Researcher: A lone arginine stands out among the acidic residues of this site on a DUF2442 domain-containing protein from Actinomycetota.

The target is: MIGLTPDITAVNVVRHGVLDLTFANGVRGEVDILDRMHGPAFDGARTPEGFAQVKVDPETGTVVWPGGADLAPDTLYERVRTGVWPDTGVATGRAATS

The starting minibinder is: QPPFFPDNINEIPYKNEKSREALVKFRKAYRKMEKPHDYMKYKLGFSDEEMAAMYGGEGEEAKKKISKEDREIFEEIHKEMREAYIEFLEANQ

Structure prediction before any mutation:
């Protein structure tokens, strides 16, 4: 579904670095995201205690950590759907963010 | 308005707490814009020129393809993005 990514509606921490994501269209899966958490926005979120504070932001339709770090929902959707990380910006044509 | 789209918005450096807080606002607005952006580009089929015109405030023909309600949503988020980025630049001394 090019250009229209369903919202993330639920998130659970399976273990450190691993999220179980549910999308509005019923797609659900686990994803290891630790290698995607780059940059100073993620400094606190990379610890087990900080990582566990993840929540869904219903205004953006993606996951967010305290301090405002988030992940691109189209990138997460493609990873859950296909089992592989997309190349930069493939799902939407925008530059991918971690 | 800035001509710049950051390649990775979570990697933008900041120098102080006020600039960090402004970046939080900017990143949220950026994520909120993804849906209107994708709708215009992929659902309505806007060209790169039409998309640039929408962000540059000169998209009178393109705006006719969008309901008044959807245009107001775009403009609200775009204003939010610009104001947060200006706040970041001013605080990040």
């Amino acid at each position: 579904m090019i250009g229209l990514t369903p919202d993330i509606t639920a998130v659970n921490v399976v273990r450190h670095g691993v999220l179980d994501l549910t999308f509005a269209n019923g797609v659900r899966g686990e994803v290891d995201i630790l290698d995607r958490m780059h940059g100073p926005a993620f400094d606190g979120a990379r610890t087990p205690e900080g990582f566990a504070q993840v929540k869904v932001d219903p205004e953006t339709g993606t996951v967010v950590w305290p301090g405002g770090a988030d992940l691109a929902p189209d990138t997460l959707y493609e990873r859950v759907r296909t089992g592989v990380w997309p190349d930069t910006g493939v799902a939407t044509g925008r530059a991918a963010t971690s | 308005q800035p001509p710049f789209f950051p390649d990775n918005i979570n990697e933008i450096p900041y120098k102080n707490e006020k600039s960090r807080e402004a970046l939080v606002k900017f990143r949220k607005a950026y994520r909120k814009m993804e849906k209107p952006h994708d709708y215009m580009k992929y659902k309505l089929g806007f060209s790169d020129e039409e998309m640039a015109a929408m962000y540059g405030g000169e998209g009178e023909e393109a705006k006719k393809k969008i309901s008044k309600e959807d245009r107001e949503i775009f403009e609200e988020i775009h204003k939010e993005m610009r104001e947060a980025y200006i706040e970041f630049l001013e605080a990040n001394q």

Modeller: Every structure and binding effect here is computed, not measured. Swaps name binder residues, and each trial is compared with the best design so far.

Researcher: Are R20T, R31D, E34D and K35L, in the first helix, likely to make the binder stickier?

Modeller: No, likely far less sticky, with no reliable pose. Originally, R20 hydrogen-bonds to target G67, while R31, E34 and K35 form salt bridges with target D70, R94 and D7. Acidic D31 may repel that D70, and leucine cannot pair with a charge.

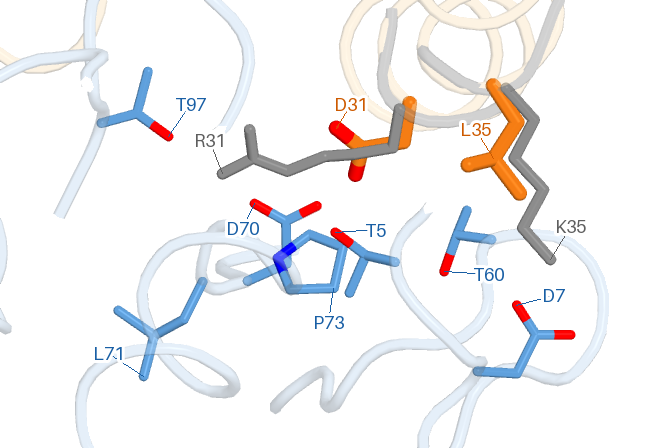
R31D and K35L on the earlier pose near target D7 and D70, with old side chains gray, new ones orange and target residues blue. The close-ups each come from a single predicted structure, whose polar contacts are dashed; the discussion ignores those that don't recur across predictions.

Researcher: Could I12F, K28L, R31Y and K35E give a tighter hold?

Modeller: No, a much looser predicted hold, and an uncertain pose. Loop residue I12 only grazes target P40. The other swaps remove positive charges facing target D57, E59, D70 and D7, which probably matters more.

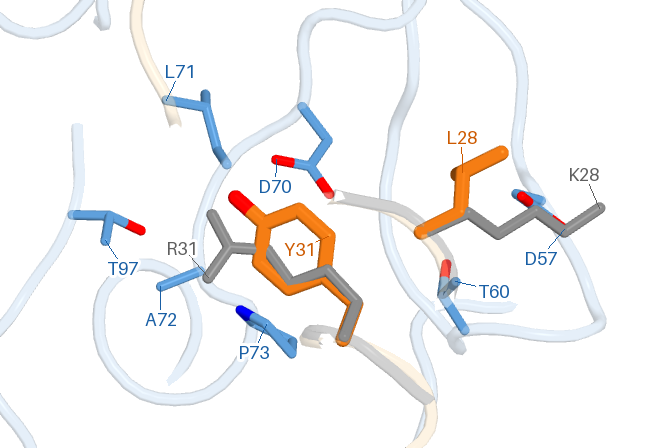
R31Y and K28L on the earlier pose, near target D57 and D70.

Researcher: Does the P13W, K28N variant gain or lose affinity?

Modeller: It loses predicted affinity, and its placement is unclear. Neutral asparagine cannot keep K28's salt bridges to target D57 and E59, though bulky tryptophan near target P40 could also contribute.

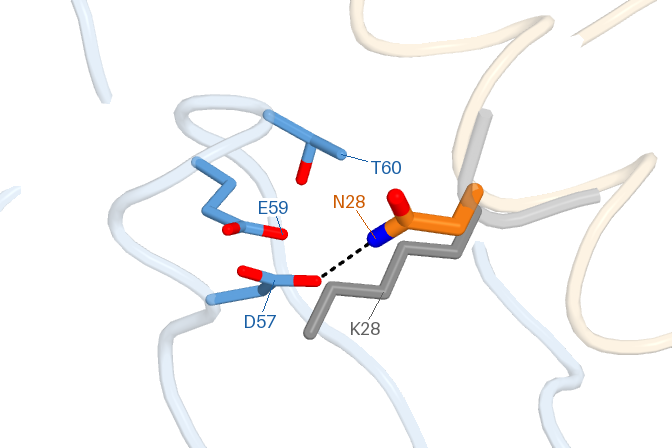
K28N near target D57 and E59.

Researcher: Is the R27V, K32Q, D38E variant worse at binding?

Modeller: Yes, predicted to be far worse, without a dependable pose. R27 and K32 make only glancing contact, while D38 pairs with target R94. Losing positive charge beside an acidic surface might hurt, but the contacts don't settle it.

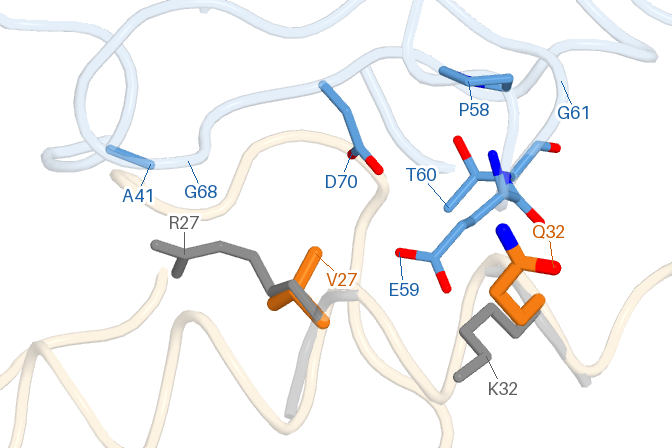
K32Q and R27V on the earlier pose, near target E59 and D70.

Researcher: Do N10V, R27H and D38N improve or worsen binding?

Modeller: Neither; the prediction looks neutral, so they aren't kept. H27 hydrogen-bonds to target D70, and N38 trades target R94 for L4 and D74. But V10 loses the asparagine's contacts with target A41, F42 and D70, and the pose shifts, detaching binder E11, Y14 and V24. Gains and losses may cancel.

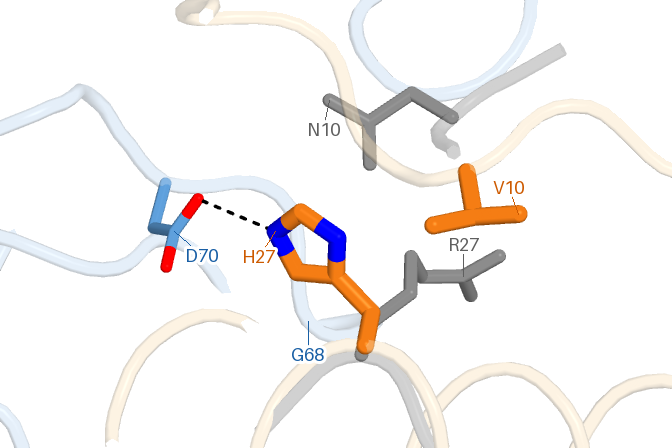
N10V and R27H near target G68 and D70, with the old binder on the new pose.

Researcher: Do D7K and I77R weaken the interaction?

Modeller: No, the modelled interaction tightens, and both carry forward. Binder loop position 7 still only brushes the target's tail, and 77, in the fourth helix, makes no lasting contact. Binder Y42 newly packs against target R94. Added positive charge may suit this acidic target.

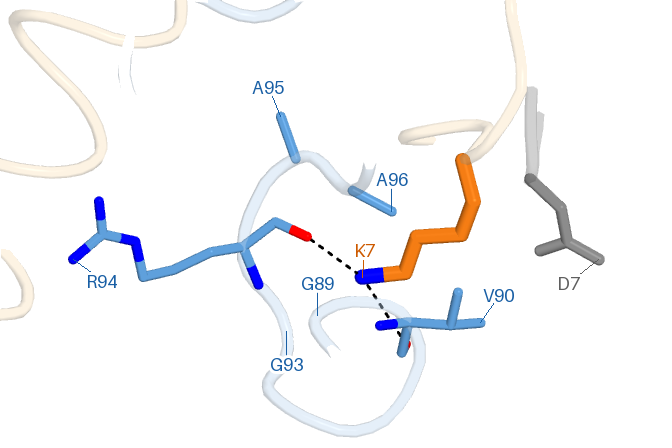
D7K near target R94, A95 and A96.

Researcher: Are R27I, K35R and D38N likely to make it stickier?

Modeller: Yes, likely stickier, and all are kept. I27 gives up a hydrogen bond to target G67. R35 retains the bridge to target D7, adds one to D74 and hydrogen-bonds to the T5 and T60 backbones, as arginine's broad tip allows. N38 forfeits target R94 but turns a like-charge encounter with D74 into a hydrogen bond. D38N also appears in the neutral trial, so its own share is unclear.

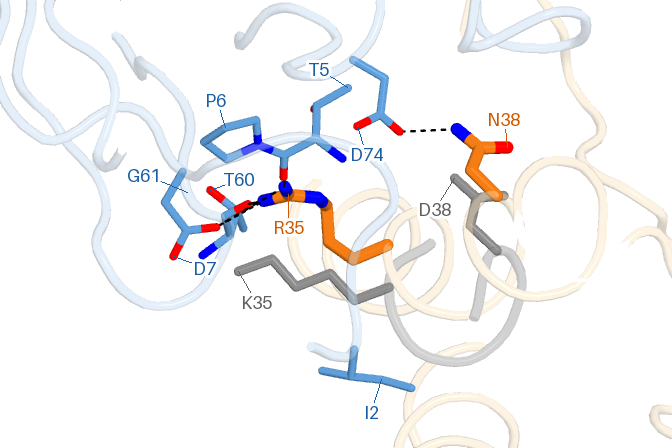
K35R and D38N near target T5, D7, T60 and D74.

Researcher: Could N10G, E11Y and Y39F tighten the hold?

Modeller: No, the computed hold is far looser, with no trustworthy pose. Glycine lacks the side chain N10 uses against target F42, A69 and D70. The other swaps may disturb E11's packing on target H38 and G39, and Y39's on I2 and G3.

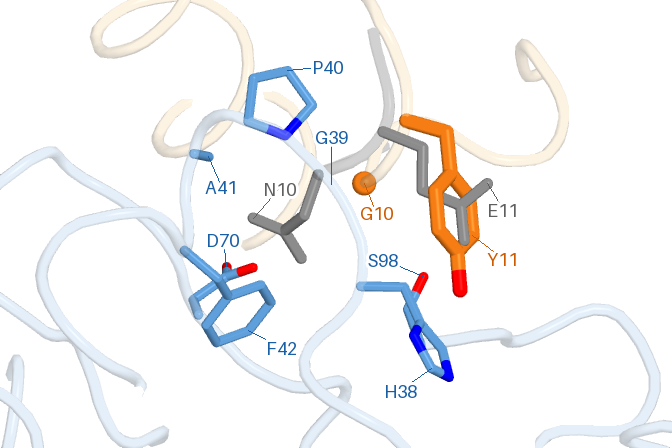
N10G and E11Y on the earlier pose, near target H38, F42 and D70.

Researcher: Does affinity rise or fall with K41M and I86E?

Modeller: Predicted affinity falls. Neither position has lasting target contact before or after, and binder P36 and I73 actually gain packing on target M1, so contacts don't explain it.

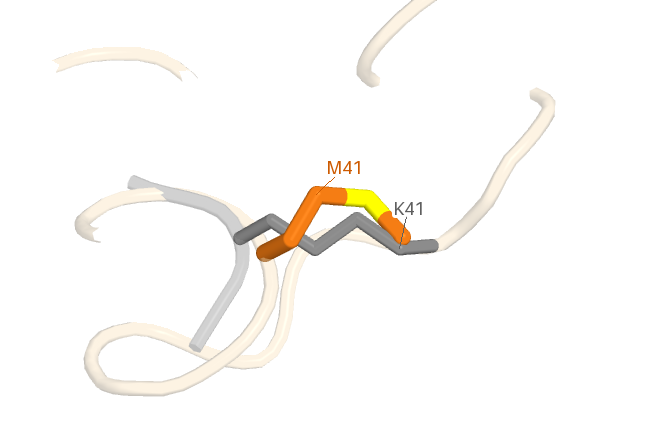
K41M, with no target residue close enough to draw.

Researcher: Is the P6I, K25V, P36V, I86E variant a worse binder?

Modeller: No, it's predicted to be better, and becomes the best design so far. V36 packs on target I2 as proline did, I6 skims target T97, and positions 25 and 86 stay clear. Binder K7, N8 and R31 gain hydrogen bonds to target S98. Replacing rigid prolines may let the chain adjust, though no swap is isolated.

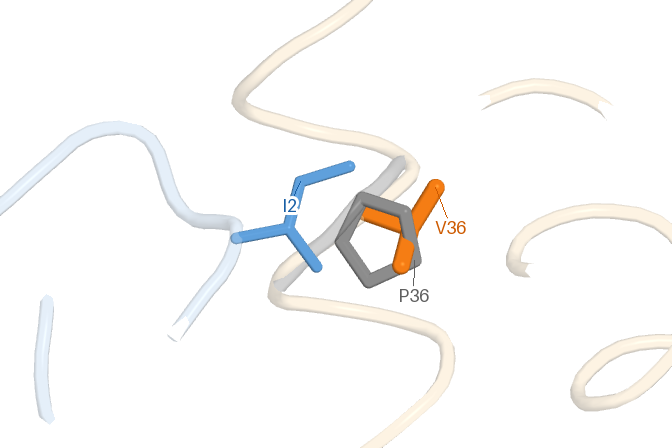
P36V beside target I2.

Researcher: Do Y42Q and R77I help or harm binding?

Modeller: They harm predicted binding greatly. Y42 lies against target L4, G93 and R94, whereas glutamine keeps only L4, and binder R35 loses its bridge to target D74. Position 77 remains marginal but sheds its charge. The missing aromatic ring is a plausible cause.

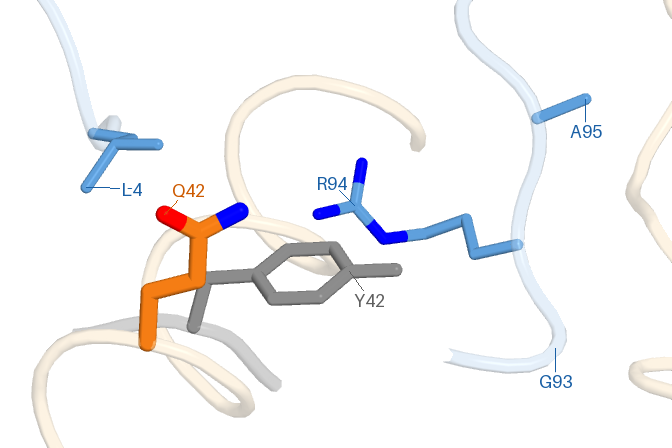
Y42Q near target L4, G93 and R94.

Researcher: Do E11D, Y14D, K28L and N38Q weaken the interaction?

Modeller: Yes, sharply in the prediction, leaving the pose unresolved. Shorter aspartates may miss target H38, G39 and P40, leucine cannot bridge to D57 or E59, and longer glutamine may fit poorly beside D74.

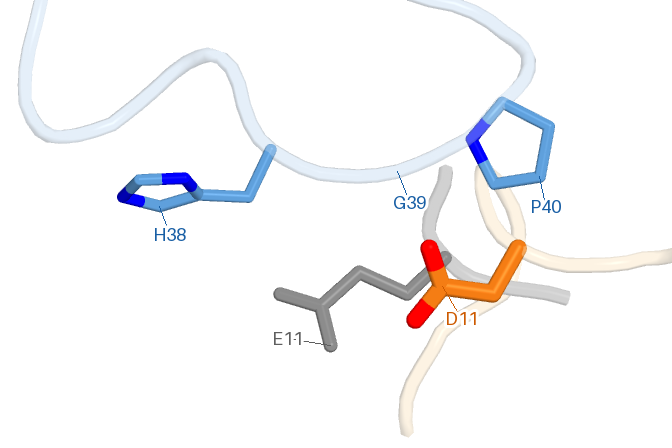
E11D near target H38, G39 and P40.

Researcher: Would F5V, E11Q and R77W make it stickier?

Modeller: No, likely less sticky. Q11 keeps its packing and hydrogen-bonds to target S98, and W77 packs on target M1 and I2. But V5 loses the phenylalanine's contact with target A95 and T97, and binder K7, R31 and E34 lose hydrogen bonds to that tail, perhaps outweighing the gains.

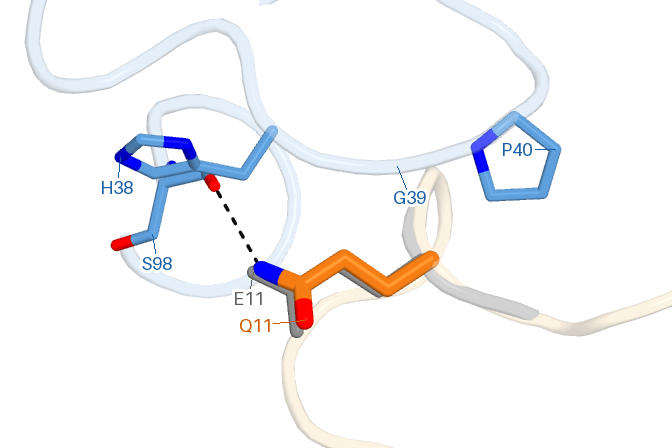
E11Q near target H38, G39 and S98.

Researcher: Could I9M and R35S give a tighter hold?

Modeller: No, the expected hold is much looser. Position 9 just grazes target D70 either way. Serine bonds to the target's I2 backbone but abandons T5, D7, T60, P73 and D74, probably the main cost.

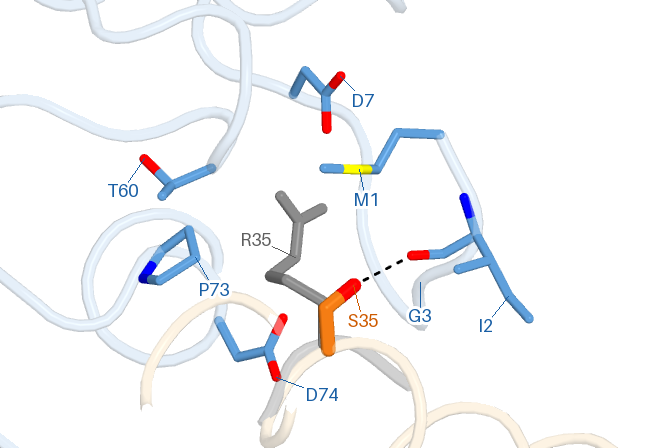
R35S near target I2, D7, T60 and D74.

Researcher: Is affinity gained or lost with I12H, P13A and R35I?

Modeller: Much predicted affinity is lost, and no pose is convincing. Binder I12 and P13 hardly reach target P40, so suspicion falls on isoleucine, which offers neither R35's charge nor its hydrogen-bonding tip.

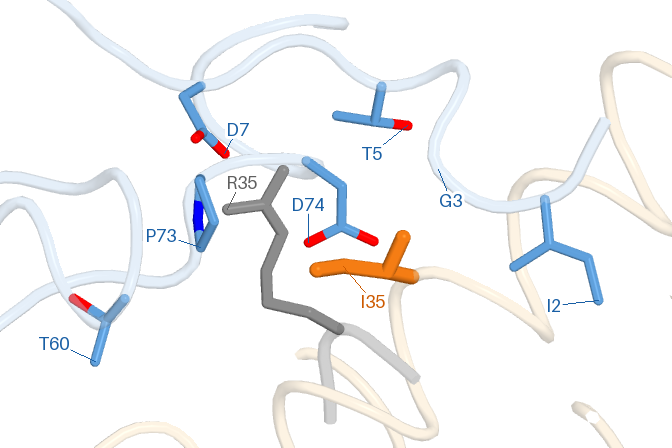
R35I near target T5, D7 and D74.

Researcher: Is the V24Y, E34N variant worse at binding?

Modeller: Yes, far worse as modelled. Y24 extends valine's contact with target G68 to A41 and G67. However, N34 loses the glutamate's hydrogen bond to target T97, and binder K7 loses its bond to target S98. The tail may loosen, or tyrosine may be too bulky.

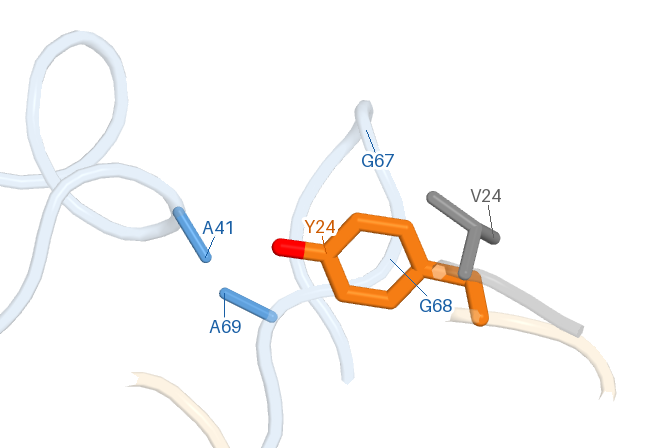
V24Y near target A41, G67 and G68.

Researcher: Which design is best overall?

Modeller: The one carrying P6I, D7K, K25V, R27I, K35R, P36V, D38N, I77R and I86E. It has a confidently modelled interface and is predicted to bind far better than the start.

Its sequence is: QPPFFIKNINEIPYKNEKSREALVVFIKAYRKMERVHNYMKYKLGFSDEEMAAMYGGEGEEAKKKISKEDREIFEERHKEMREAYEEFLEANQ

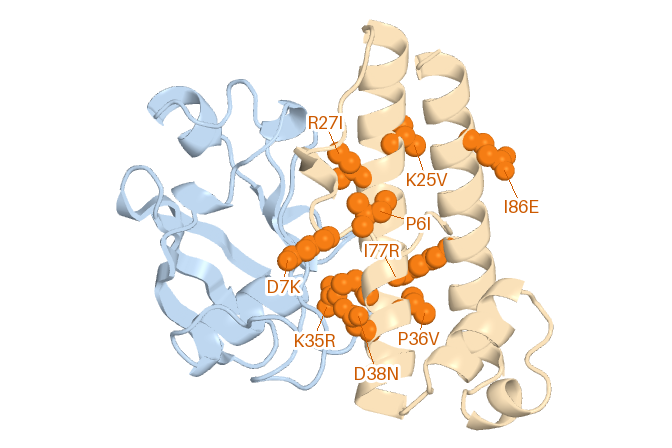
The final complex, target pale blue and binder pale orange, with changed side chains as orange spheres.

Researcher: What does this target want from a binder?

Modeller: The predictions favor long, positive side chains along the first helix: K28 for target D57 and E59, R31 for target D70, and R35 for target D7 and D74. Beside them, neutral N38 suits target D74, and aromatic Y39 and Y42 cover target I2, G3, L4 and R94.

In the binder's opening loop, they favor polar N10 against target D70, with E11 and Y14 packing along target H38 to P40. Binder F5, K7, N8 and E34 hold the target's tail through packing and hydrogen bonds.

They argue against removing the positive charges at binder positions 28, 31 and 35, shrinking the aromatics, or adding contacts at the tail's expense. Since the swaps always come in groups, each preference remains an inference.